# Designing a minibinder against a Medicago truncatula TIGR01589 protein

The target is a plant-specific domain TIGR01589 family protein from Medicago truncatula.

Target sequence: MPIGSMKRVTLEEICNMPSESVKGVTSEDIQQVENLIGQCLRKYMSPKQVVETLLSESKIEPEFTKIVWKKLEEHNAEFFKAYYTRVVLKQQIEQYNILLEKQKEIMDSQQNEVPLPPNSNGSHVSPSNENSESNSDQE

Starting binder: QRNSFFADAREWGEREIEEAGIDAEAAGERFEALAESILREARASGNFSPELQAFFQRLMSMSPEDRREFAVLAVILAAQQ

Predicted complex (target, then binder):
């Protein structure tokens, strides 16, 4: 879903906030932050990562980013529930990939000179290794 | 034209996969087949990471819907690489 499908934050809502960080904020400033947040949402970044990224890459004050984020959450609660689930799943997927790579390195280093099946060279996902322990000297 | 946000979020992920020309069901099947192949090879070697084993136990305990969402997101993240 593109960011354009989300309910947007209004200038009136922001201007009614008592925070110093929103004094003098324009509609263009809000739109800029919303667009930047949208780019981060596509990458499933956590709120902390978003705040840090917008500060470092676009010089957006963290408090302003947090205010806009909070208003987007208030207007789009069900979206953000699903979004936070995907942020967690992304972390799980990154861990999964790391664990798979480590597992492959462990198997490779223990075998050192693993005899691969002829012509099946190119993937350890080949199931041929099932026979290597039972009765086969080479596979 | 504000659909349910949850439905929109699912459609968002599926649309990205469709635009990339990736079949979500086939990608999920390949994801699971690859995981099973690595698991089988690790058991045959006798050196199976406890962390990877715990992860597969969690994966098998997920609902089918959650596993599909995991696979869909994994494909989207890989396509962004």
């Amino acid at each position: 879903m593109p960011i354009g499908s989300m309910k947007r934050v209004t200038l009136e809502e922001i201007c009614n906030m008592p925070s110093e960080s929103v004094k003098g904020v324009t509609s263009e400033d809000i739109q800029q932050v919303e667009n930047l947040i949208g780019q981060c949402l596509r990458k499933y970044m956590s709120p902390k990562q978003v705040v840090e990224t917008l500060l470092s890459e676009s010089k957006i004050e963290p408090e302003f980013t947090k205010i806009v984020w909070k208003k987007l959450e208030e207007h789009n609660a069900e979206f953000f529930k699903a979004y936070y689930t995907r942020v967690v799943l992304k972390q799980q997927i990154e861990q999964y990939n790391i664990l798979l790579e480590k597992q492959k390195e462990i198997m490779d280093s223990q075998q050192n000179e693993v005899p691969l099946p002829p012509n099946s060279n190119g993937s350890h996902v080949s199931p041929s290794n099932e026979n290597s322990e039972s009765n086969s000297d080479q596979e | 034209q504000r659909n349910s946000f949850f439905a929109d979020a699912r459609e968002w992920g599926e649309r990205e996969i469709e635009e990339a020309g990736i079949d979500a069901e086939a990608a999920g099947e390949r994801f699971e087949a690859l995981a099973e192949s690595i698991l089988r090879e690790a058991r045959a070697s006798g050196n199976f990471s406890p962390e990877l084993q715990a992860f597969f136990q969690r994966l098998m305990s997920m609902s089918p819907e959650d596993r599909r969402e995991f696979a869909v997101l994994a494909v989207i993240l890989a396509a962004q690489q």

All structures and binding outcomes here are computed predictions, untested by experiment.

## 1. Position 51

Does p.Glu51Phe push predicted affinity up or down?

Result: Down. An aromatic ring replaces an acid in binder helix 3. Neither design docks reliably, so contacts cannot explain the drop. The starting design remains the incumbent.

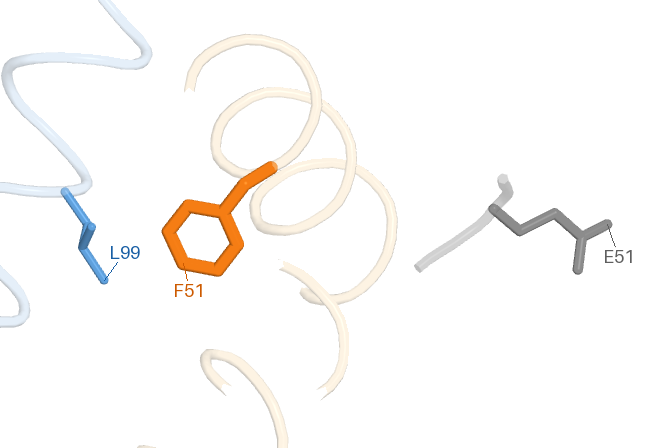
Overlay of p.Glu51Phe near target Leu99, with the old side chain gray, the new one orange and the target blue. Only one of the repeated predictions is pictured each time, with dashes for its possible hydrogen bonds; the text counts only contacts that most of the models share.

## 2. Positions 5, 34, 51 and 55

What happens to predicted affinity with p.Phe5Ile, p.Leu34Phe, p.Glu51Phe and p.Phe55Ile?

Result: It falls. These hydrophobic substitutions, in the binder's opening loop and helices 2 and 3, leave the docking uncertain and the cause unknown. None is kept.

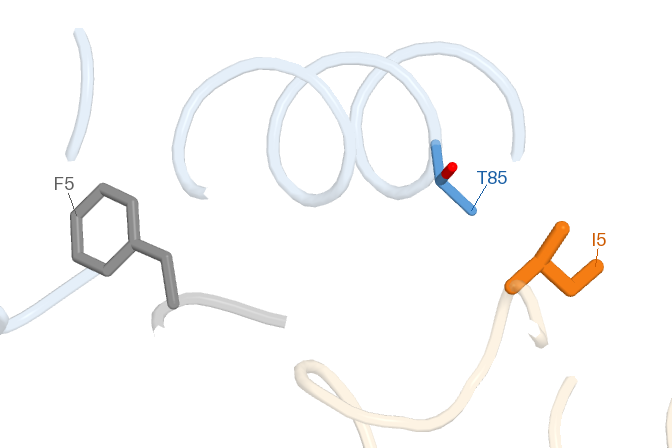
Overlay of p.Phe5Ile near target Thr85.

## 3. Position 9

Is the binder predicted to bind worse after p.Ala9Pro?

Result: No, better. Where the incumbent has no reliable placement, the variant rests Pro9, in helix 1, against target Phe79 and Ala82. Proline may both stiffen the backbone and suit this nonpolar patch. This becomes the incumbent.

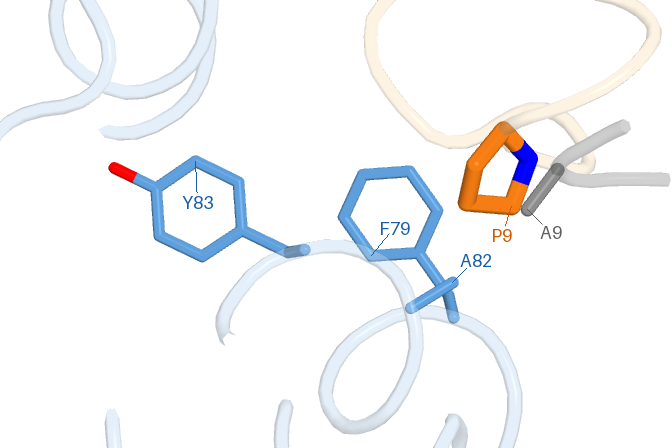
p.Ala9Pro beside target Phe79, Ala82 and Tyr83.

## 4. Positions 2 and 35

With p.Arg2Pro and p.Ala35Asn, is modeled binding tighter, looser or the same?

Result: Tighter. In helix 2, Ala35 only grazes target Tyr96, whereas Asn35 hydrogen-bonds to it as the binder repositions. Loop position 2 makes no lasting contact either way. The bond is a plausible cause, though not isolated. Both mutations carry forward.

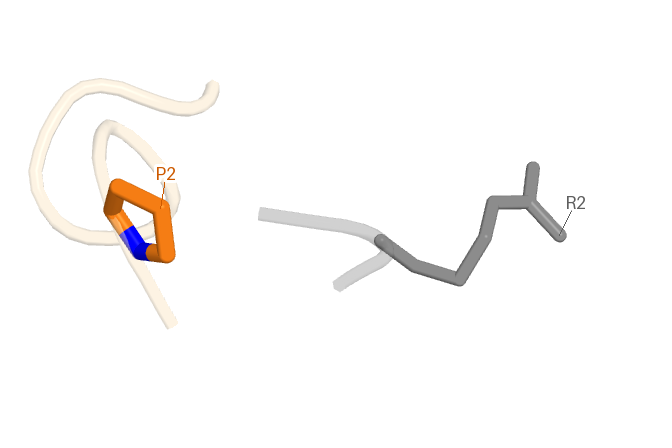
Overlay of p.Arg2Pro, with no target residue close enough to show.

## 5. Positions 16 and 62

What should we expect of binding after p.Glu16Asp and p.Met62Phe?

Result: Likely impaired. In helix 1, Glu16 hydrogen-bonds to target Tyr44 and pairs with target Arg86; the shorter Asp16 pairs with target Arg42 instead. Loop residue Phe62 settles against target Leu89, which Met62 merely brushes. The rearranged complex gains packing elsewhere too, perhaps too little to repay the lost polar bonds. The incumbent stays.

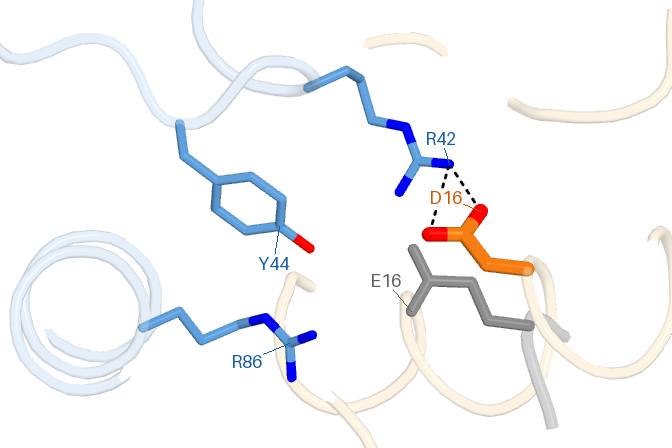
p.Glu16Asp with target Arg42, Tyr44 and Arg86.

## 6. Positions 8 and 66

Is the p.Asp8Pro, p.Asp66Leu variant predicted to bind more strongly or more weakly?

Result: More strongly. In helix 4, Asp66 has no stable partner, but Leu66 meets target Leu89, a natural hydrophobic match. The binder shifts, bringing its Leu73 against target Lys90. Loop position 8 touches the target only lightly either way. Both mutations join the incumbent and share the credit.

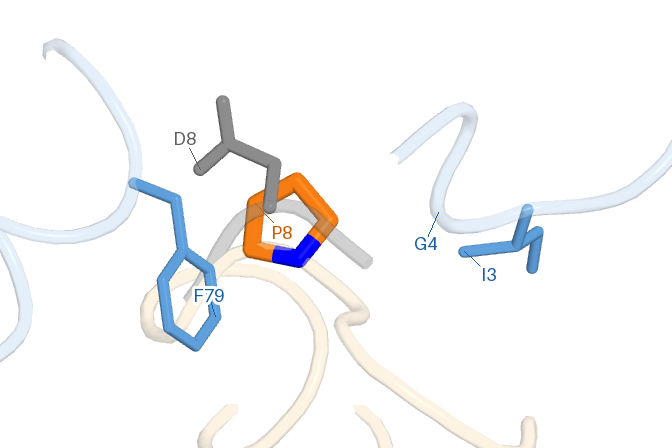
p.Asp8Pro near target Ile3, Gly4 and Phe79.

## 7. Positions 6 and 69

Do p.Phe6Leu and p.Glu69Asp move predicted affinity up or down?

Result: Neither, it seems. Loop residue Leu6 gives up phenylalanine's contacts with target Leu72 and Phe79, but stays against target Met6 and adds a backbone hydrogen bond to it. In helix 4, Asp69 loses glutamate's salt bridge to target Arg86 and most contact with target Leu89. Gains and losses may cancel. Neither mutation is kept.

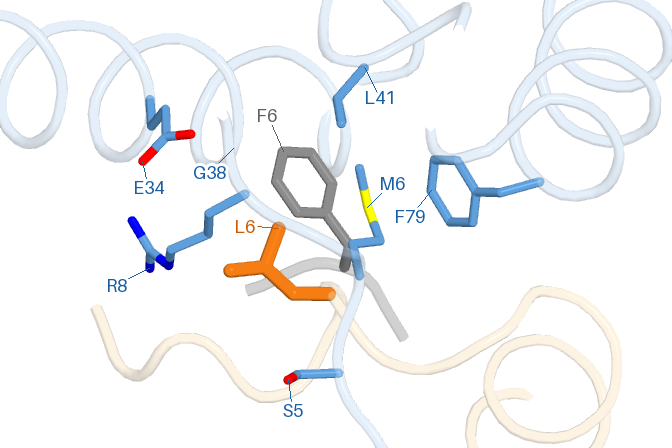
p.Phe6Leu among target residues including Met6, Leu41 and Phe79.

## 8. Positions 31 and 59

How does predicted affinity respond to p.Phe31Leu and p.Leu59Phe?

Result: It rises. Position 31, in helix 2, lies against target Tyr96 before and after; position 59, in helix 3, has no consistent target contact. The benefit may come from reseating: binder Asn47 reaches target Gln110 and binder Gln80 hydrogen-bonds to the backbone of target Arg42, although binder Leu52 leaves Tyr96. Both mutations carry forward.

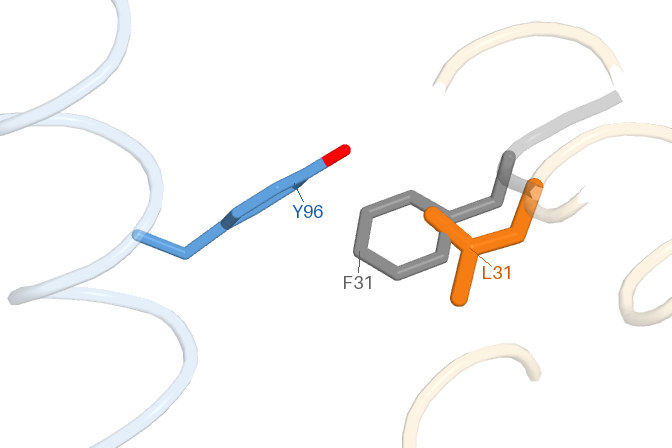
p.Phe31Leu beside target Tyr96.

## 9. Positions 55 and 74

Do p.Phe55Thr and p.Ala74Phe leave predicted binding worse than the incumbent's?

Result: Yes, far worse. Phe55, in helix 3, spans target Gln92, Gln95, Tyr96 and Leu99; the small, polar threonine retains only Leu99. In helix 4, Phe74 adds target Tyr96 to alanine's contact with target Ile93. The binder moves, losing contacts with target Gln103 and Gln110. A hollow at 55, crowding at 74, or both could be responsible. The incumbent stands.

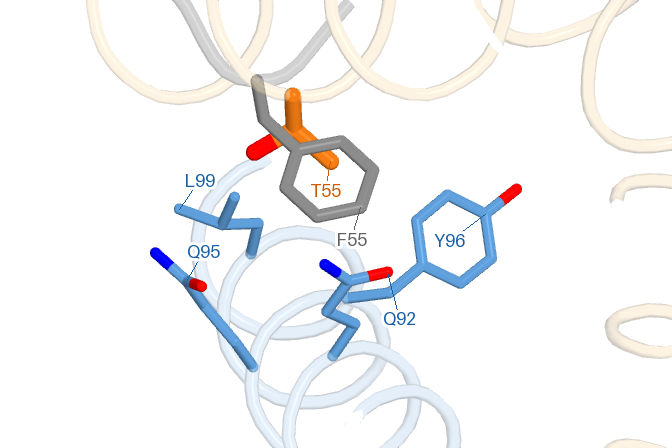
p.Phe55Thr with target Gln92, Gln95, Tyr96 and Leu99.

## 10. Positions 41 and 66

What is the verdict on p.Glu41Leu with p.Leu66Phe: tighter, looser or unchanged in the model?

Result: Looser. Position 41, in helix 2, touches target Met107 either way. Phe66 keeps target Leu89 and adds target Thr85, but binder Gln80 loses its bond to target Arg42. Extra bulk may displace helix 4, though neither mutation is tested alone. Both are dropped.

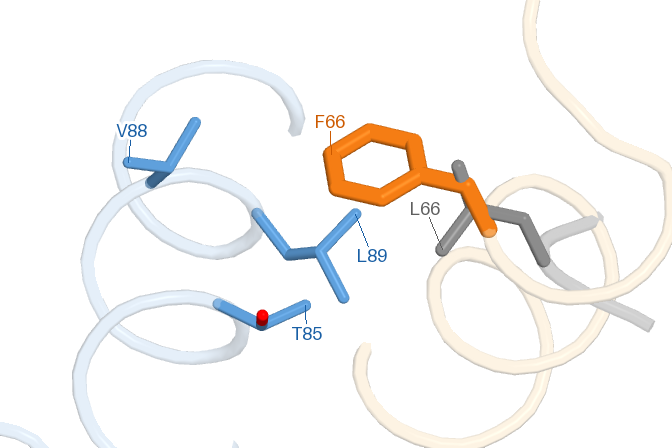
p.Leu66Phe beside target Thr85, Val88 and Leu89.

## 11. Position 52

What is the expected binding outcome of p.Leu52Ile?

Result: Likely impaired. Leu52, in helix 3, nestles against target Leu99, Leu100 and Gln103; isoleucine keeps only Gln103. Binder Ala42 and Asn47 also lose contacts with Gln103, and binder Ser45 leaves target Met107. The isomers are equally large, so branching nearer the backbone probably spoils the fit. Leucine stays.

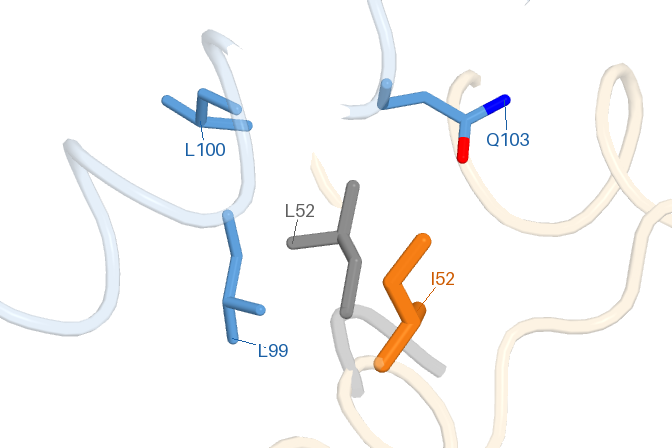
p.Leu52Ile with target Leu99, Leu100 and Gln103.

## 12. Positions 31 and 51

Should the p.Leu31Ile, p.Glu51Leu variant be a stronger or weaker binder?

Result: Neither; it is predicted about on par. Ile31 draws back from target Tyr96, while Leu51 presses against target Leu99, which glutamate only skims. Binder Phe56 also leaves Tyr96, and binder Ala42 leaves target Gln103. The new hydrophobic contact may offset these losses. The incumbent is unchanged.

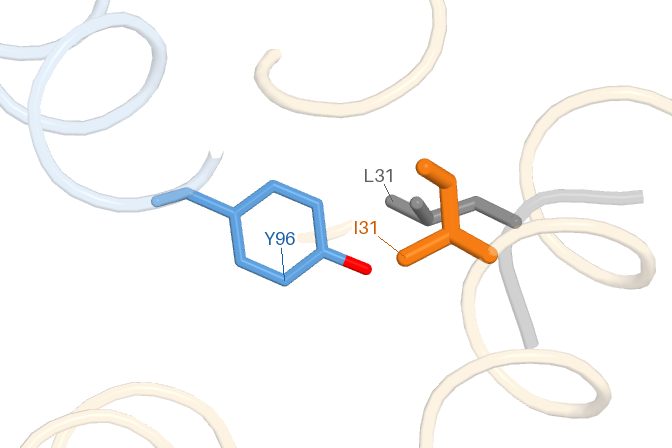
p.Leu31Ile beside target Tyr96.

## 13. Positions 35 and 77

Which way do p.Asn35Asp and p.Leu77Ile push predicted affinity?

Result: Down. Asp35 keeps the hydrogen bond to target Tyr96 and lies closer against it. Ile77, in helix 4, adds target Ile93 to leucine's contact with target Lys90. Other contacts reshuffle, with binder Gln80 losing target Arg42. The local gains do not explain the decline; partly burying a charge at 35 might. Neither mutation is kept.

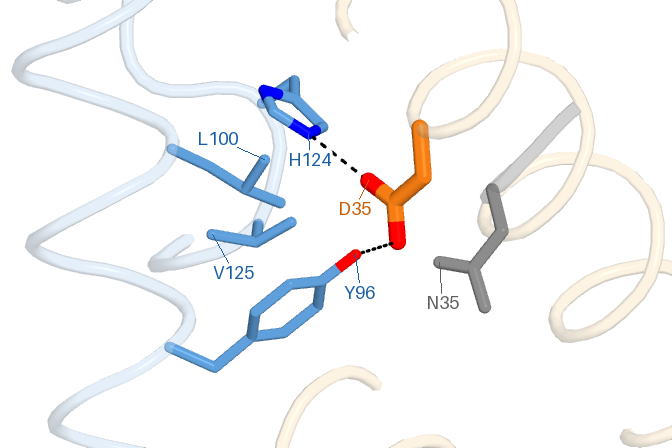
p.Asn35Asp with target Tyr96, Leu100, His124 and Val125.

## 14. Position 6

What happens to predicted affinity with p.Phe6Leu alone?

Result: It holds steady. In this incumbent, Phe6 has no persistent partner. Leu6 reaches target Met6 and Gly38 as the binder shifts, but those contacts apparently add little. The incumbent stays.

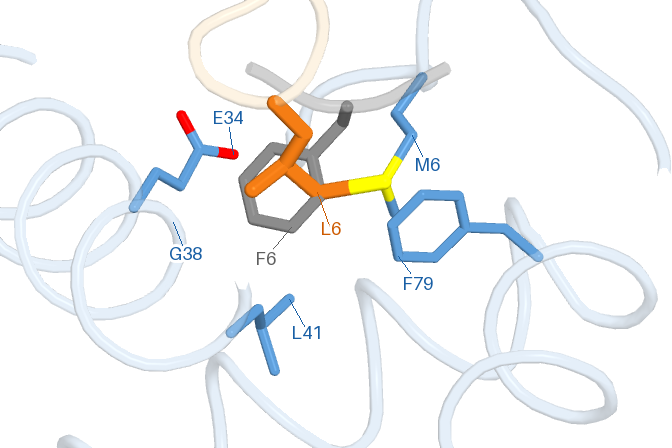
Overlay of p.Phe6Leu near target residues including Met6 and Gly38.

## 15. Positions 13 and 74

Is modeled binding worse after p.Gly13Leu and p.Ala74Val?

Result: No, about the same. In helix 1, Leu13 leans on target Arg86, which glycine scarcely reaches. Val74 contacts target Ile93 just as alanine does. The added bulk seems tolerated but unrewarded, and is not carried forward.

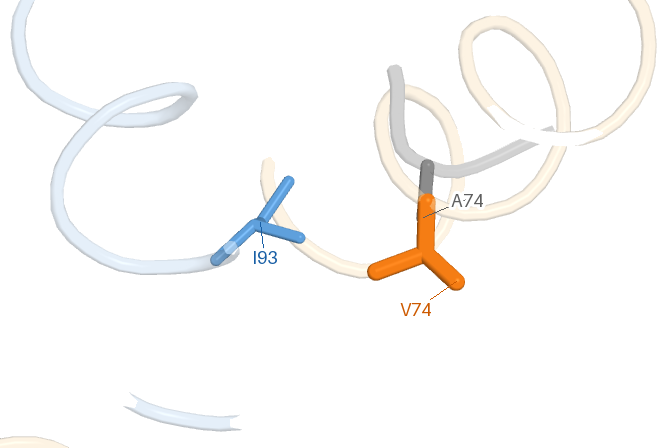
p.Ala74Val beside target Ile93.

## 16. Positions 6, 12, 47 and 80

Do p.Phe6Leu, p.Trp12Gln, p.Asn47Leu and p.Gln80Arg make predicted binding tighter, looser or the same?

Result: Tighter. Leu6 engages target Ile3 and Met6, while Gln12, in helix 1, gives up tryptophan's contacts with target Tyr44 and Phe79. Binder Leu77 now meets Tyr44, though some packing elsewhere is lost. Loop residue Leu47 preserves a backbone hydrogen bond to target Gln103 and contacts with target Ile106 and Gln110, where a nonpolar side chain may fit better. Arg80, in helix 4, keeps the bond to target Arg42. Since p.Phe6Leu alone is neutral, the gain probably needs at least one other mutation. This becomes the incumbent.

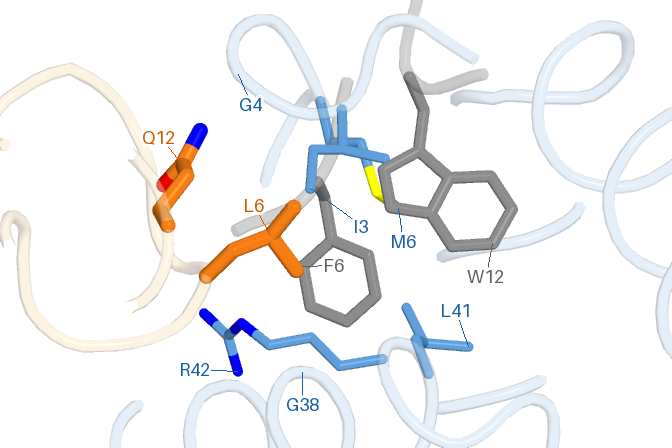
Overlay of p.Phe6Leu and p.Trp12Gln near target residues including Ile3, Met6 and Arg42.

## 17. Positions 4, 30, 69 and 75

What binding outcome is expected from p.Ser4Pro, p.Arg30Lys, p.Glu69Asp and p.Val75Ala?

Result: Likely impaired. Loop residue Pro4 just grazes target Arg42, and positions 30 and 75 stay clear of the target. Asp69 loses the salt bridge to target Arg86, as does binder Glu19, while binder Leu77 leaves target Tyr44. Weaker charge pairing may contribute, but p.Glu69Asp is tolerated in variant 7, so it cannot simply take the blame. The incumbent stays.

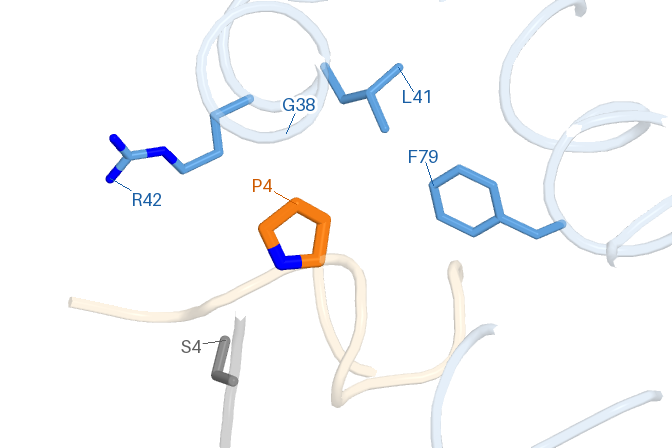
Overlay of p.Ser4Pro near target Gly38, Leu41, Arg42 and Phe79.

## What this target wants

Variant 16 is the best design, with a confidently modeled interface and far better predicted binding than the start.

Final binder: QPNSFLAPPREQGEREIEEAGIDAEAAGERLEALNESILREARASGLFSPELQAFFQRFMSMSPELRREFAVLAVILAARQ

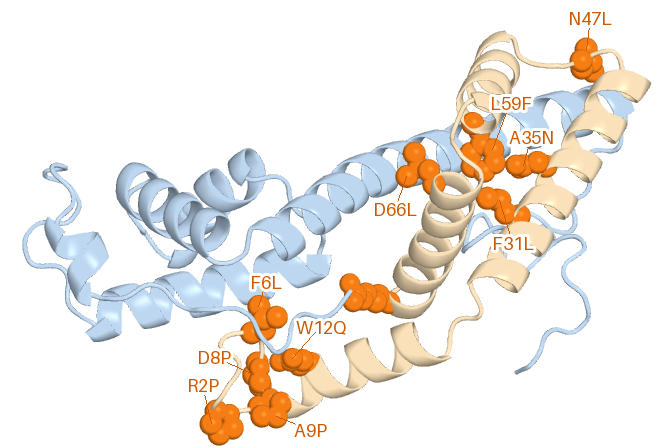
The final complex, with the target pale blue, the binder pale orange and side chains that differ from the start as orange spheres.

The predictions favor a hydrophobic face along the target helix running from Leu89 to Met107. Binder Leu66, Phe70, Leu73, Ala74 and Leu77 cover the region around target Leu89 and Ile93. Binder Leu31, Ile38, Leu52 and the broad ring of Phe55 cover target Tyr96, Leu99 and Leu100, and binder Leu47 extends to target Ile106.

Polar partners complete the favored design: binder Asn35 for target Tyr96, binder Glu19 and Glu69 for target Arg86, binder Arg80 for the backbone of target Arg42, and the binder backbone at 47 and 49 for target Gln103. Proline at binder position 9 helps in the model, although it makes no steady contact in the final complex.

The predictions argue against isoleucine at binder position 52. More tentatively, since these mutations come in combinations, they disfavor a small residue at 55, aromatic bulk at 66 or 74, and aspartate at 16 or 35. Added contacts alone do not ensure better predicted binding; side chains apparently need shapes that keep the rest of the interface seated.